Interviewer: Which surface does this minibinder cover on its target, a DUF2493 domain-containing protein from Bacillota?

The target sequence is: MRIAIVGSRDVKGFTLERMLPHIPPEATELVSGGAHGIDQMAEQAAQVLGLPIRIFRPDYKTNGRLAPLVRNRQIVEYADQIYAFWDNQSRGTAYTLKLCIEQDKPFRIIPLK

The starting binder is: EEPSEEAYDAAFEEPGINIELLMSILKEAIEVVAAETGQSVNESLTFGHKENKRLLKMIREAEAAAAQ

Here is the predicted structure of the unmutated complex.
């Protein structure tokens, strides 16, 4: 099962130790946007768990200033489920959740507190 | 390599995405799902097919109202 880990650039004291228990044993691949914060912590989680990780980065050459939004759509389409570690403030994360709702993709919200 | 908050703001302008409205809807949805499942908003909340259908309806209605 492909699990995308998305979330805020500012982790607000959230730690890898707190992230790891949320990742289900059914995970066979992690997916990340390659950003700072939660995205980078997902890369650390993949290494600790011995899981492959797929990273989708914005392609500004192809998509111009829409690149972050196109990248977030790629993540939602590739993953089986989305785990959002969210501070209720990250607008990029909110947009990713809207995509999940529109595509009927299962997702979870984990608060950063 | 990662977009700044300003880059996201610029990216939302072109499609005309009302991000503040979306944020408000998502925060409300968190409270509704927590109440229905008996879970605290401080724990993991799961959104499956039923929750997504409900949320999509809320988003579409709010977008339609804002477009008037």
């Amino acid at each position: 099962m492909r699990i995308a880990i998305v979330g805020s650039r500012d982790v607000k004291g959230f730690t890898l130790e707190r992230m790891l228990p949320h990742i289900p044993p059914e995970a066979t691949e992690l997916v990340s946007g390659g950003a700072h914060g939660i995205d980078q912590m997902a890369e650390q989680a993949a290494q600790v768990l011995g899981l492959p990780i797929r990273i989708f980065r914005p392609d500004y050459k192809t998509n111009g200033r829409l690149a972050p939004l196109v990248r977030n759509r790629q993540i939602v389409e590739y993953a089986d489920q989305i785990y959002a570690f969210w501070d209720n403030q990250s607008r990029g994360t909110a947009y990713t959740l809207k995509l999940c709702i529109e595509q009927d993709k299962p997702f979870r919200i984990i608060p950063l507190k | 390599e990662e977009p700044s908050e300003e880059a996201y703001d610029a990216a939302f302008e072109e499609p005309g995405i009302n991000i503040e409205l979306l944020m408000s809807i998502l925060k409300e949805a968190i409270e509704v799902v927590a109440a229905e499942t008996g879970q605290s908003v401080n724990e993991s909340l799961t959104f499956g097919h039923k929750e997504n259908k409900r949320l999509l309806k809320m988003i579409r209605e709010a977008e339609a109202a804002a477009a008037q």

Designer: It covers helices and loops that mix hydrophobic side chains with arginines, and it pairs with an exposed strand. All structures and binding effects here are computed predictions, not laboratory measurements. Residues belong to the binder unless I assign them to the target, and each design is compared with the parent sequence, the best one so far.

Interviewer: How would N42D change the interaction with the target?

Designer: It likely wouldn't, by the prediction. Loop residue N42 has no stable partner, and aspartate only grazes target P111. The parent sequence stays.

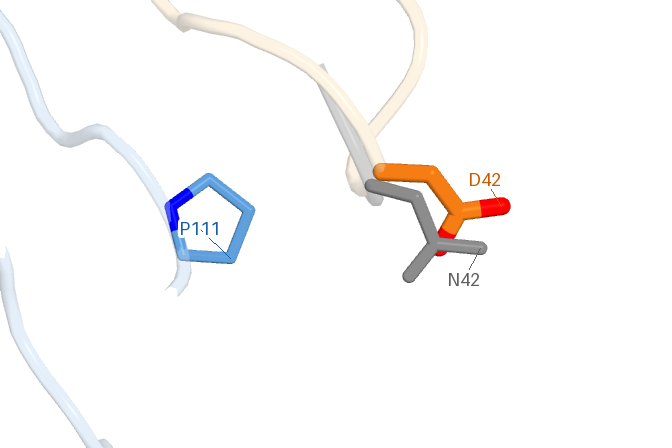
N42D near target P111, with the old side chain gray, the new one orange and target residues blue. Dashes in these pictures mark polar contacts in a single prediction; only those that persist from model to model count as bonds in the text.

Interviewer: Would L26I, L45F and L55N together be considered affinity-maturing?

Designer: No, predicted affinity stays flat, so they are dropped. In the second helix, I26 still rests on target W86, A94 and L97, and in the third, N55 still meets target I101. On the strand, F45 keeps the backbone hydrogen bond to target I109 and also reaches target P111, without net benefit.

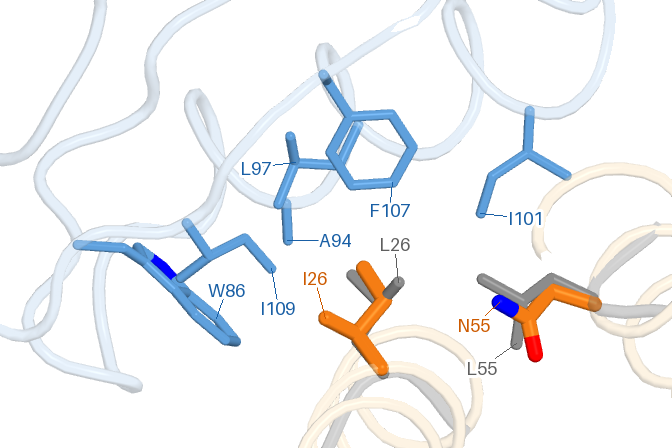
L26I and L55N beside target W86, A94, L97 and I101.

Interviewer: If P3D were made, would binding suffer?

Designer: No, predicted binding would actually improve. In the N-terminal loop, P3 lies against target P58 and P68. Aspartate instead makes a salt bridge with target R71, a backbone hydrogen bond to target R9 and contact with target A35. Its negative charge probably suits this arginine-bearing patch. P3D joins the parent sequence.

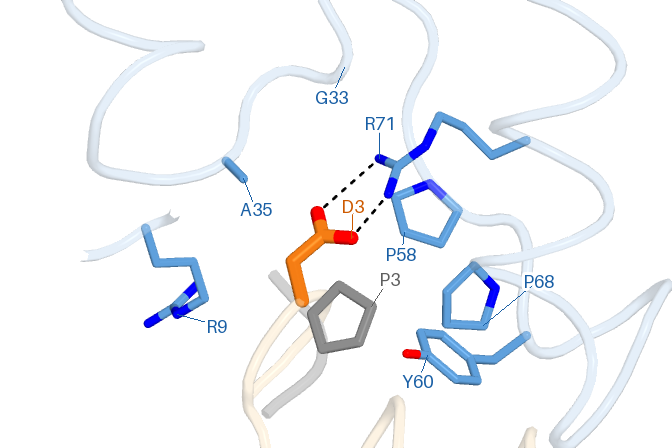
P3D among target R9, A35, P58, P68 and R71.

Interviewer: How does binding shift, if at all, with D3S, D9S, A10I and E14Q?

Designer: It shifts sharply downward in the prediction. D3 loses its salt bridge to target R71, while first-helix residues D9 and E14 lose theirs to target R91 and R65. I10 gains packing against target R65 and L66. Removing so much complementary charge plausibly outweighs that, though no single mutation can be blamed. None is kept.

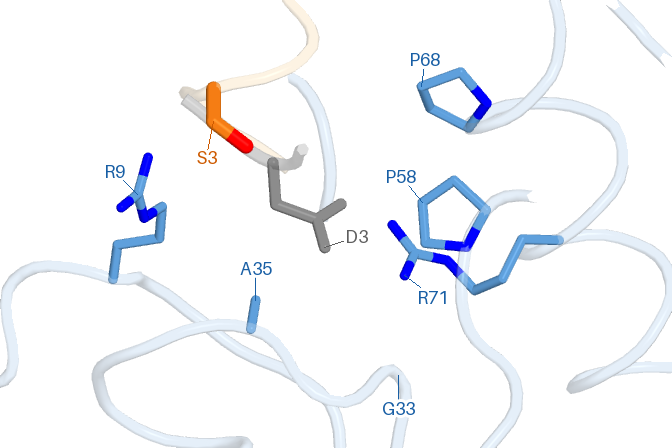
D3S near target R9, A35 and R71.

Interviewer: Does binding get worse or better with A10V, I19T and L26F?

Designer: Much worse, the prediction says, so the parent sequence stands. V10 picks up target L66, and T19 stays against target R91. F26 keeps target L97 but trades target A94 for W86 and I101. Its bulk may unsettle the fit, since D3 also leaves target A35 and Y8 leaves target P68, but the mutations aren't separated.

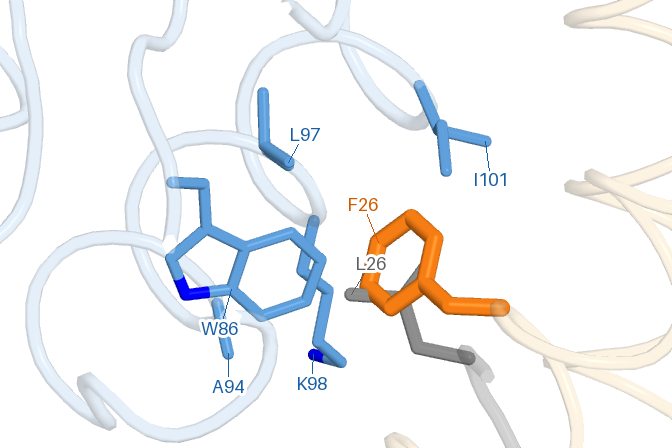
L26F among target W86, A94, L97 and I101.

Interviewer: How would S4T, P15L and S44P change the interaction?

Designer: They are predicted to strengthen it, and all enter the parent sequence. Position 4 only brushes target R9 either way. At the end of the first helix, L15 settles against target L66, where proline merely grazed target R65. Loop position 44 goes from glancing contacts to packing against target R108. Added packing or a stiffer loop could each contribute.

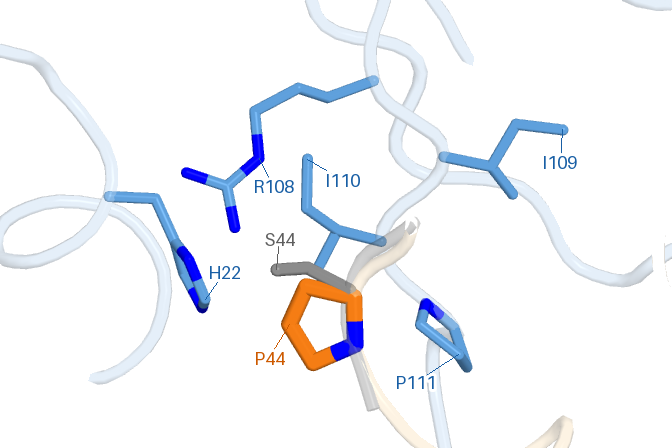
S44P beside target H22, R108, I110 and P111.

Interviewer: Would A10Y count as an affinity-maturing mutation?

Designer: No, computed affinity stays level, and alanine remains. A10 has no lasting contact, while tyrosine leans on target R65 and hydrogen-bonds to it. A new contact need not bring a net gain.

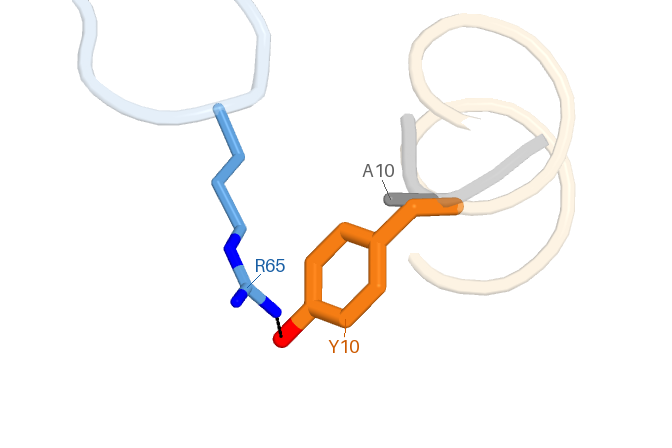
A10Y beside target R65.

Interviewer: If D9N, L15K, L22S and N42D were made, would binding suffer?

Designer: No, it is expected to improve, and this becomes the parent sequence. Position 9 exchanges its salt bridge with target R91 for a hydrogen bond, and position 15 moves from target L66 to L69. In the second helix, S22 gives up packing against target A94 and K98, while M23 reaches target A94 and K27 engages target W86 and the N88 backbone. Position 42 still skims target P111. These contacts don't clearly explain the gain.

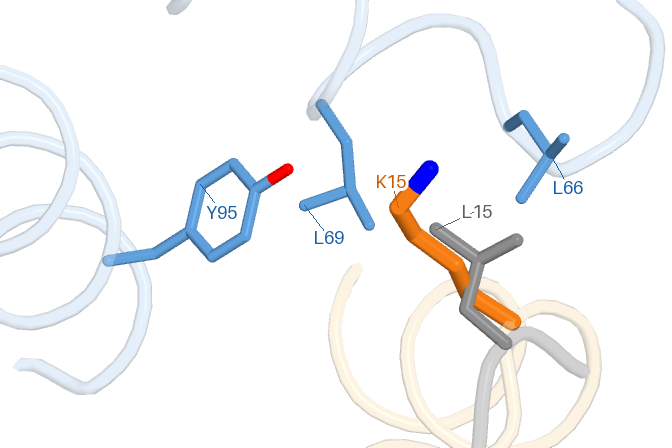
L15K near target L66, L69 and Y95.

Interviewer: Can you tell me how binding shifts with Y8M, E43D, F47L and L55I?

Designer: Predicted binding shifts downward, so the set is left out. In the first helix, Y8 nestles against target P68, L69 and G92 and hydrogen-bonds to target R71 and N72. Methionine retains only target P68. Loop position 43 stays peripheral, L47 preserves the strand's contacts with target F107, and I55 keeps target I101 but loses F107. Losing tyrosine's ring and hydroxyl is a likely cause, though not an isolated one.

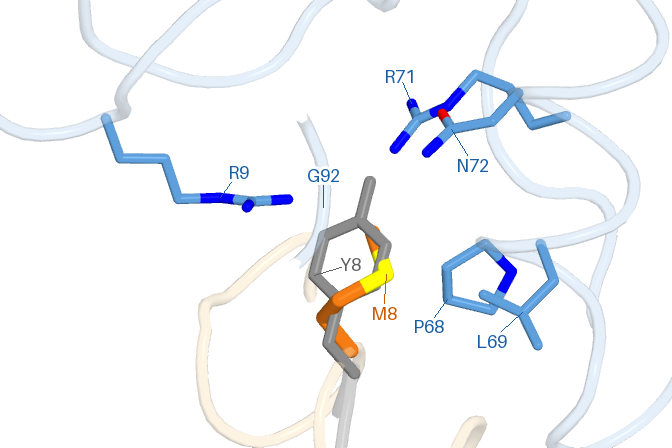
Y8M among target P68, L69, R71, N72 and G92.

Interviewer: Is binding worse or better with V41L?

Designer: Most likely neither, as modelled. Either side chain in this loop just brushes target P111, and valine stays.

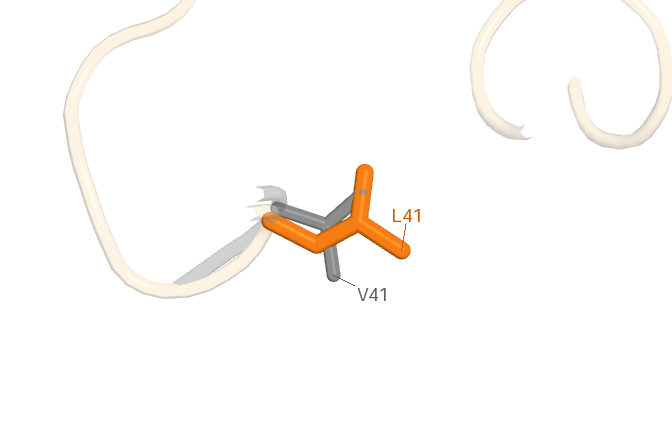
V41L, with no target residue close enough to be drawn.

Interviewer: How would E5L change the interaction?

Designer: No real change is predicted. Early in the first helix, E5 hardly meets target R91 in this parent sequence. Leucine lies more fully against it, but isn't adopted.

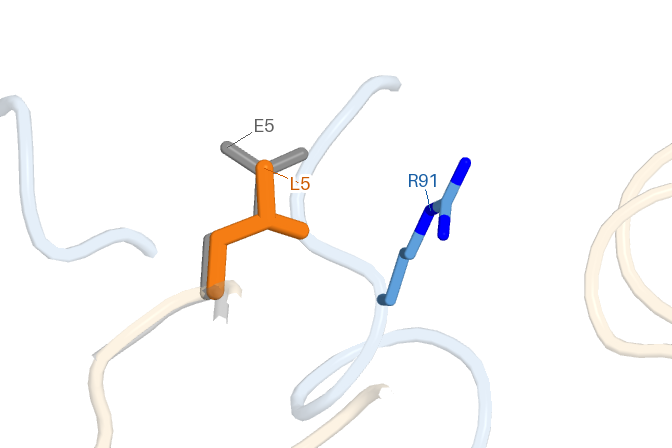
E5L beside target R91.

Interviewer: Would F12A, E14H and D42M mature affinity?

Designer: No, they severely erode predicted affinity and are discarded. From the first helix, F12 spans target L69, R91 and Y95, whereas alanine scarcely reaches target L69. H14 keeps target L66 and adds R65, and M42 remains at the margin. The space vacated by the ring seems the likeliest problem, although the other mutations may contribute.

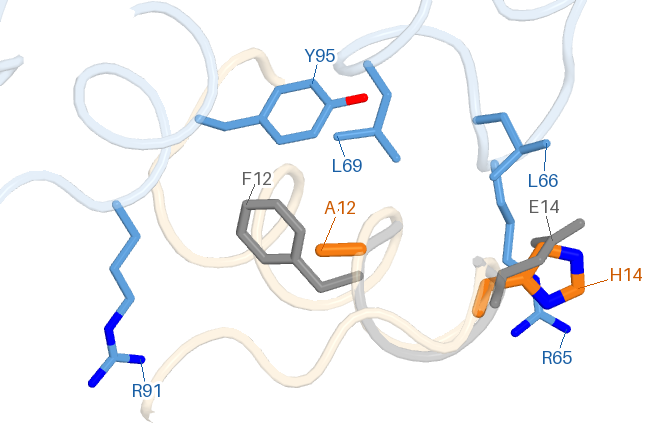
E14H and F12A near target R65, L66, L69, R91 and Y95.

Interviewer: With E20R, F47P and L55V, would binding suffer?

Designer: Yes, modelled binding would suffer greatly, so the parent sequence holds. In the second helix, E20R turns a salt bridge with target R91 into a meeting of positive charges. P47 still touches target F107 but loses the backbone hydrogen bond, consistent with proline having no amide hydrogen. V55 keeps target I101 but loses F107. Repulsion and broken strand pairing could both matter.

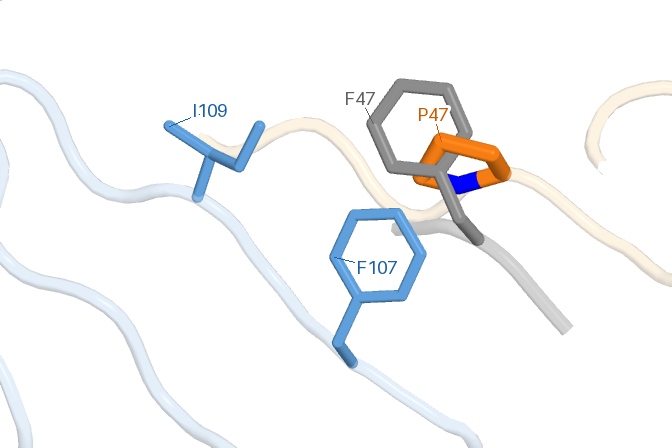
F47P beside target F107 and I109.

Interviewer: Which way, if any, does binding shift with T4R, F12I and L45V?

Designer: Far downward, by the prediction, and none carries forward. T4 only grazes target R9, while arginine reaches target A35 and pairs with target D39, but sits near the like-charged target R71. D3 loses its bridge to that residue. I12 keeps target L69 and Y95 but loses R91, and V45 preserves the strand pairing. Disturbed charge pairing or the missing ring may be responsible.

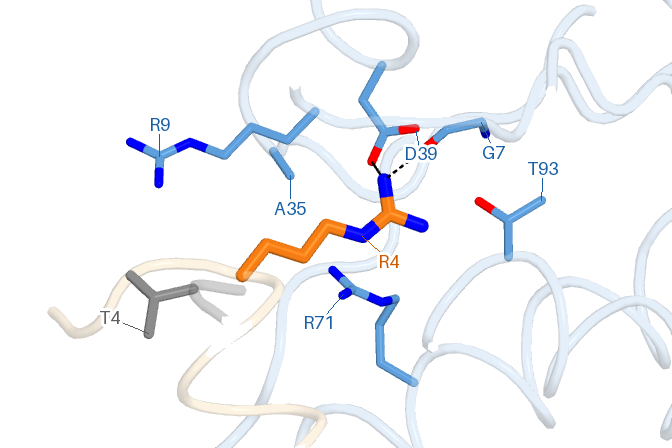
T4R among target R9, A35, D39 and R71.

Interviewer: Does A11S make binding worse or better?

Designer: Neither is expected. In the first helix, serine keeps alanine's contact with target L69 and adds a hydrogen bond to the backbone of target R65. That may only repay the cost of taking its hydroxyl out of water. Alanine stays.

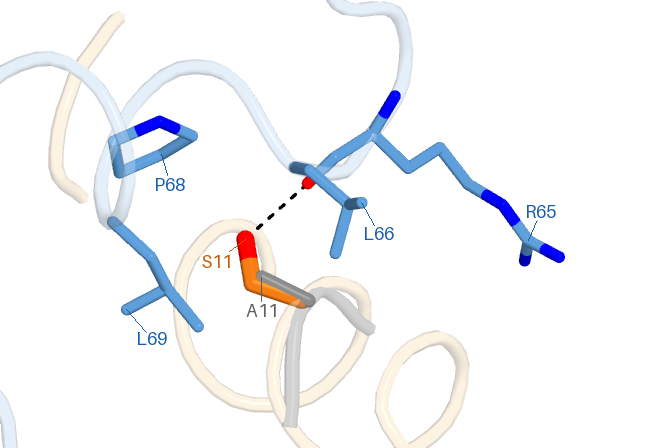
A11S near target R65, L66, P68 and L69.

Interviewer: How would E14Y, E20D, L45F and H49Y change the interaction?

Designer: The prediction leaves it about the same, so they aren't kept. Y14 adds target R65 to its contact with target L66, D20 preserves the bridge to target R91, and F45 adds packing to its backbone bond with target I109. In the third helix, Y49 still lies against target D104 and P106 but loses histidine's hydrogen bonds to the former. Gains and losses may cancel.

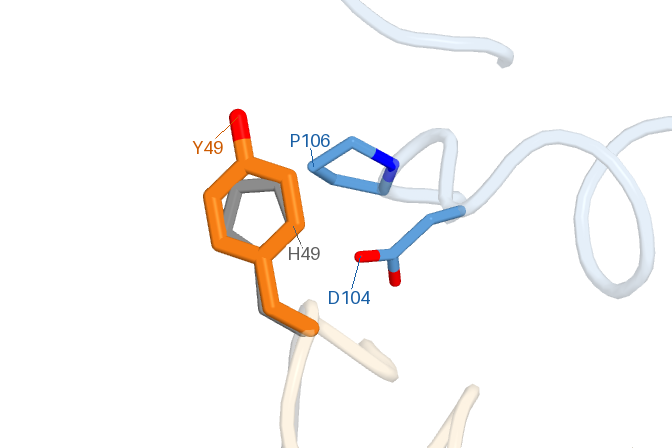
H49Y beside target D104 and P106.

Interviewer: Would E2D, A11F and K27Y be considered affinity-maturing?

Designer: No, computed affinity erodes steeply, and the parent sequence is unchanged. Loop position 2 leaves target P58 and takes up target A35 and R71, both of which D3 loses. F11 adds target L66 to its contact with target L69, while Y8 loses target P68. Y27 retains target W86 and N88 and adds a hydrogen bond to the backbone of target Q89. A displaced N-terminal segment may be the cost, but which mutation drives it is unclear.

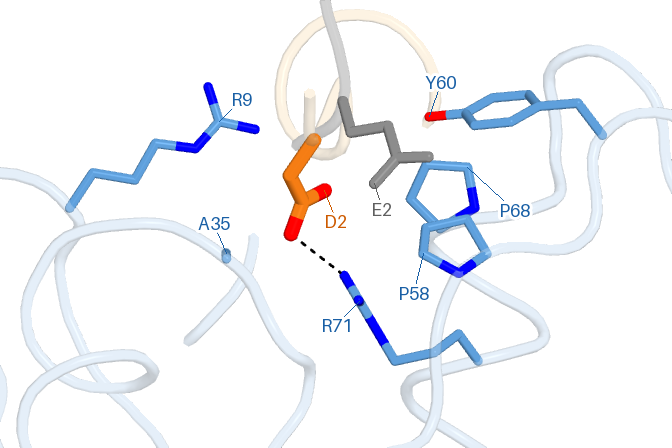
E2D among target R9, A35, P58 and R71.

Interviewer: Which design is best overall?

Designer: The one carrying P3D, S4T, D9N, P15K, L22S, N42D and S44P. It is predicted to bind far better than the start, with a confidently modelled interface.

Its sequence is: EEDTEEAYNAAFEEKGINIELSMSILKEAIEVVAAETGQSVDEPLTFGHKENKRLLKMIREAEAAAAQ

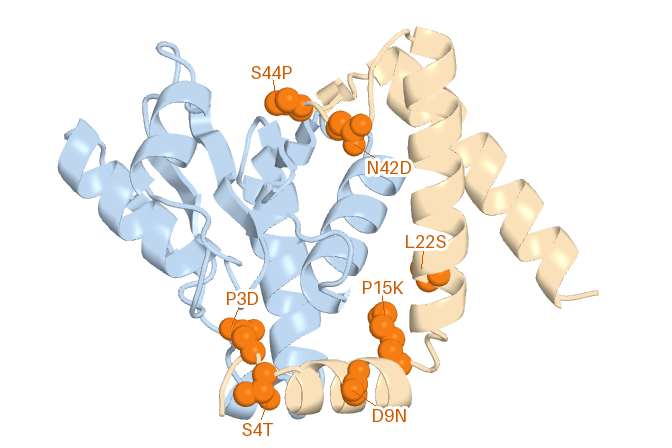
The whole final complex, with the target pale blue, the binder pale orange and side chains that differ from the start as orange spheres.

Interviewer: What does this target want from a binder?

Designer: The predictions favor aspartate at position 3, paired with target R71, the only gain traced to a single mutation. They also appear to favor aromatic rings at 8 and 12 around target L69, with Y8 supplying hydrogen bonds, and an acid at 20 facing target R91, though that evidence comes from combined mutations.

Positions 45 and 47 should keep backbones able to pair with target I109 and F107, and both leucine and phenylalanine seem acceptable at 45. Hydrophobic M23, L26, I30, L55, L56 and I59 cover the surface around target A94, I101 and I109, while R60 and E63 meet opposite charges on target E102 and K98.

The predictions caution against proline at 47, arginine at 4 or 20, smaller side chains at 8 or 12, phenylalanine at 11 or 26, and anything that dislodges D3, although each appears only alongside other mutations. Single mutations at 5, 10, 41 and 42 make little predicted difference.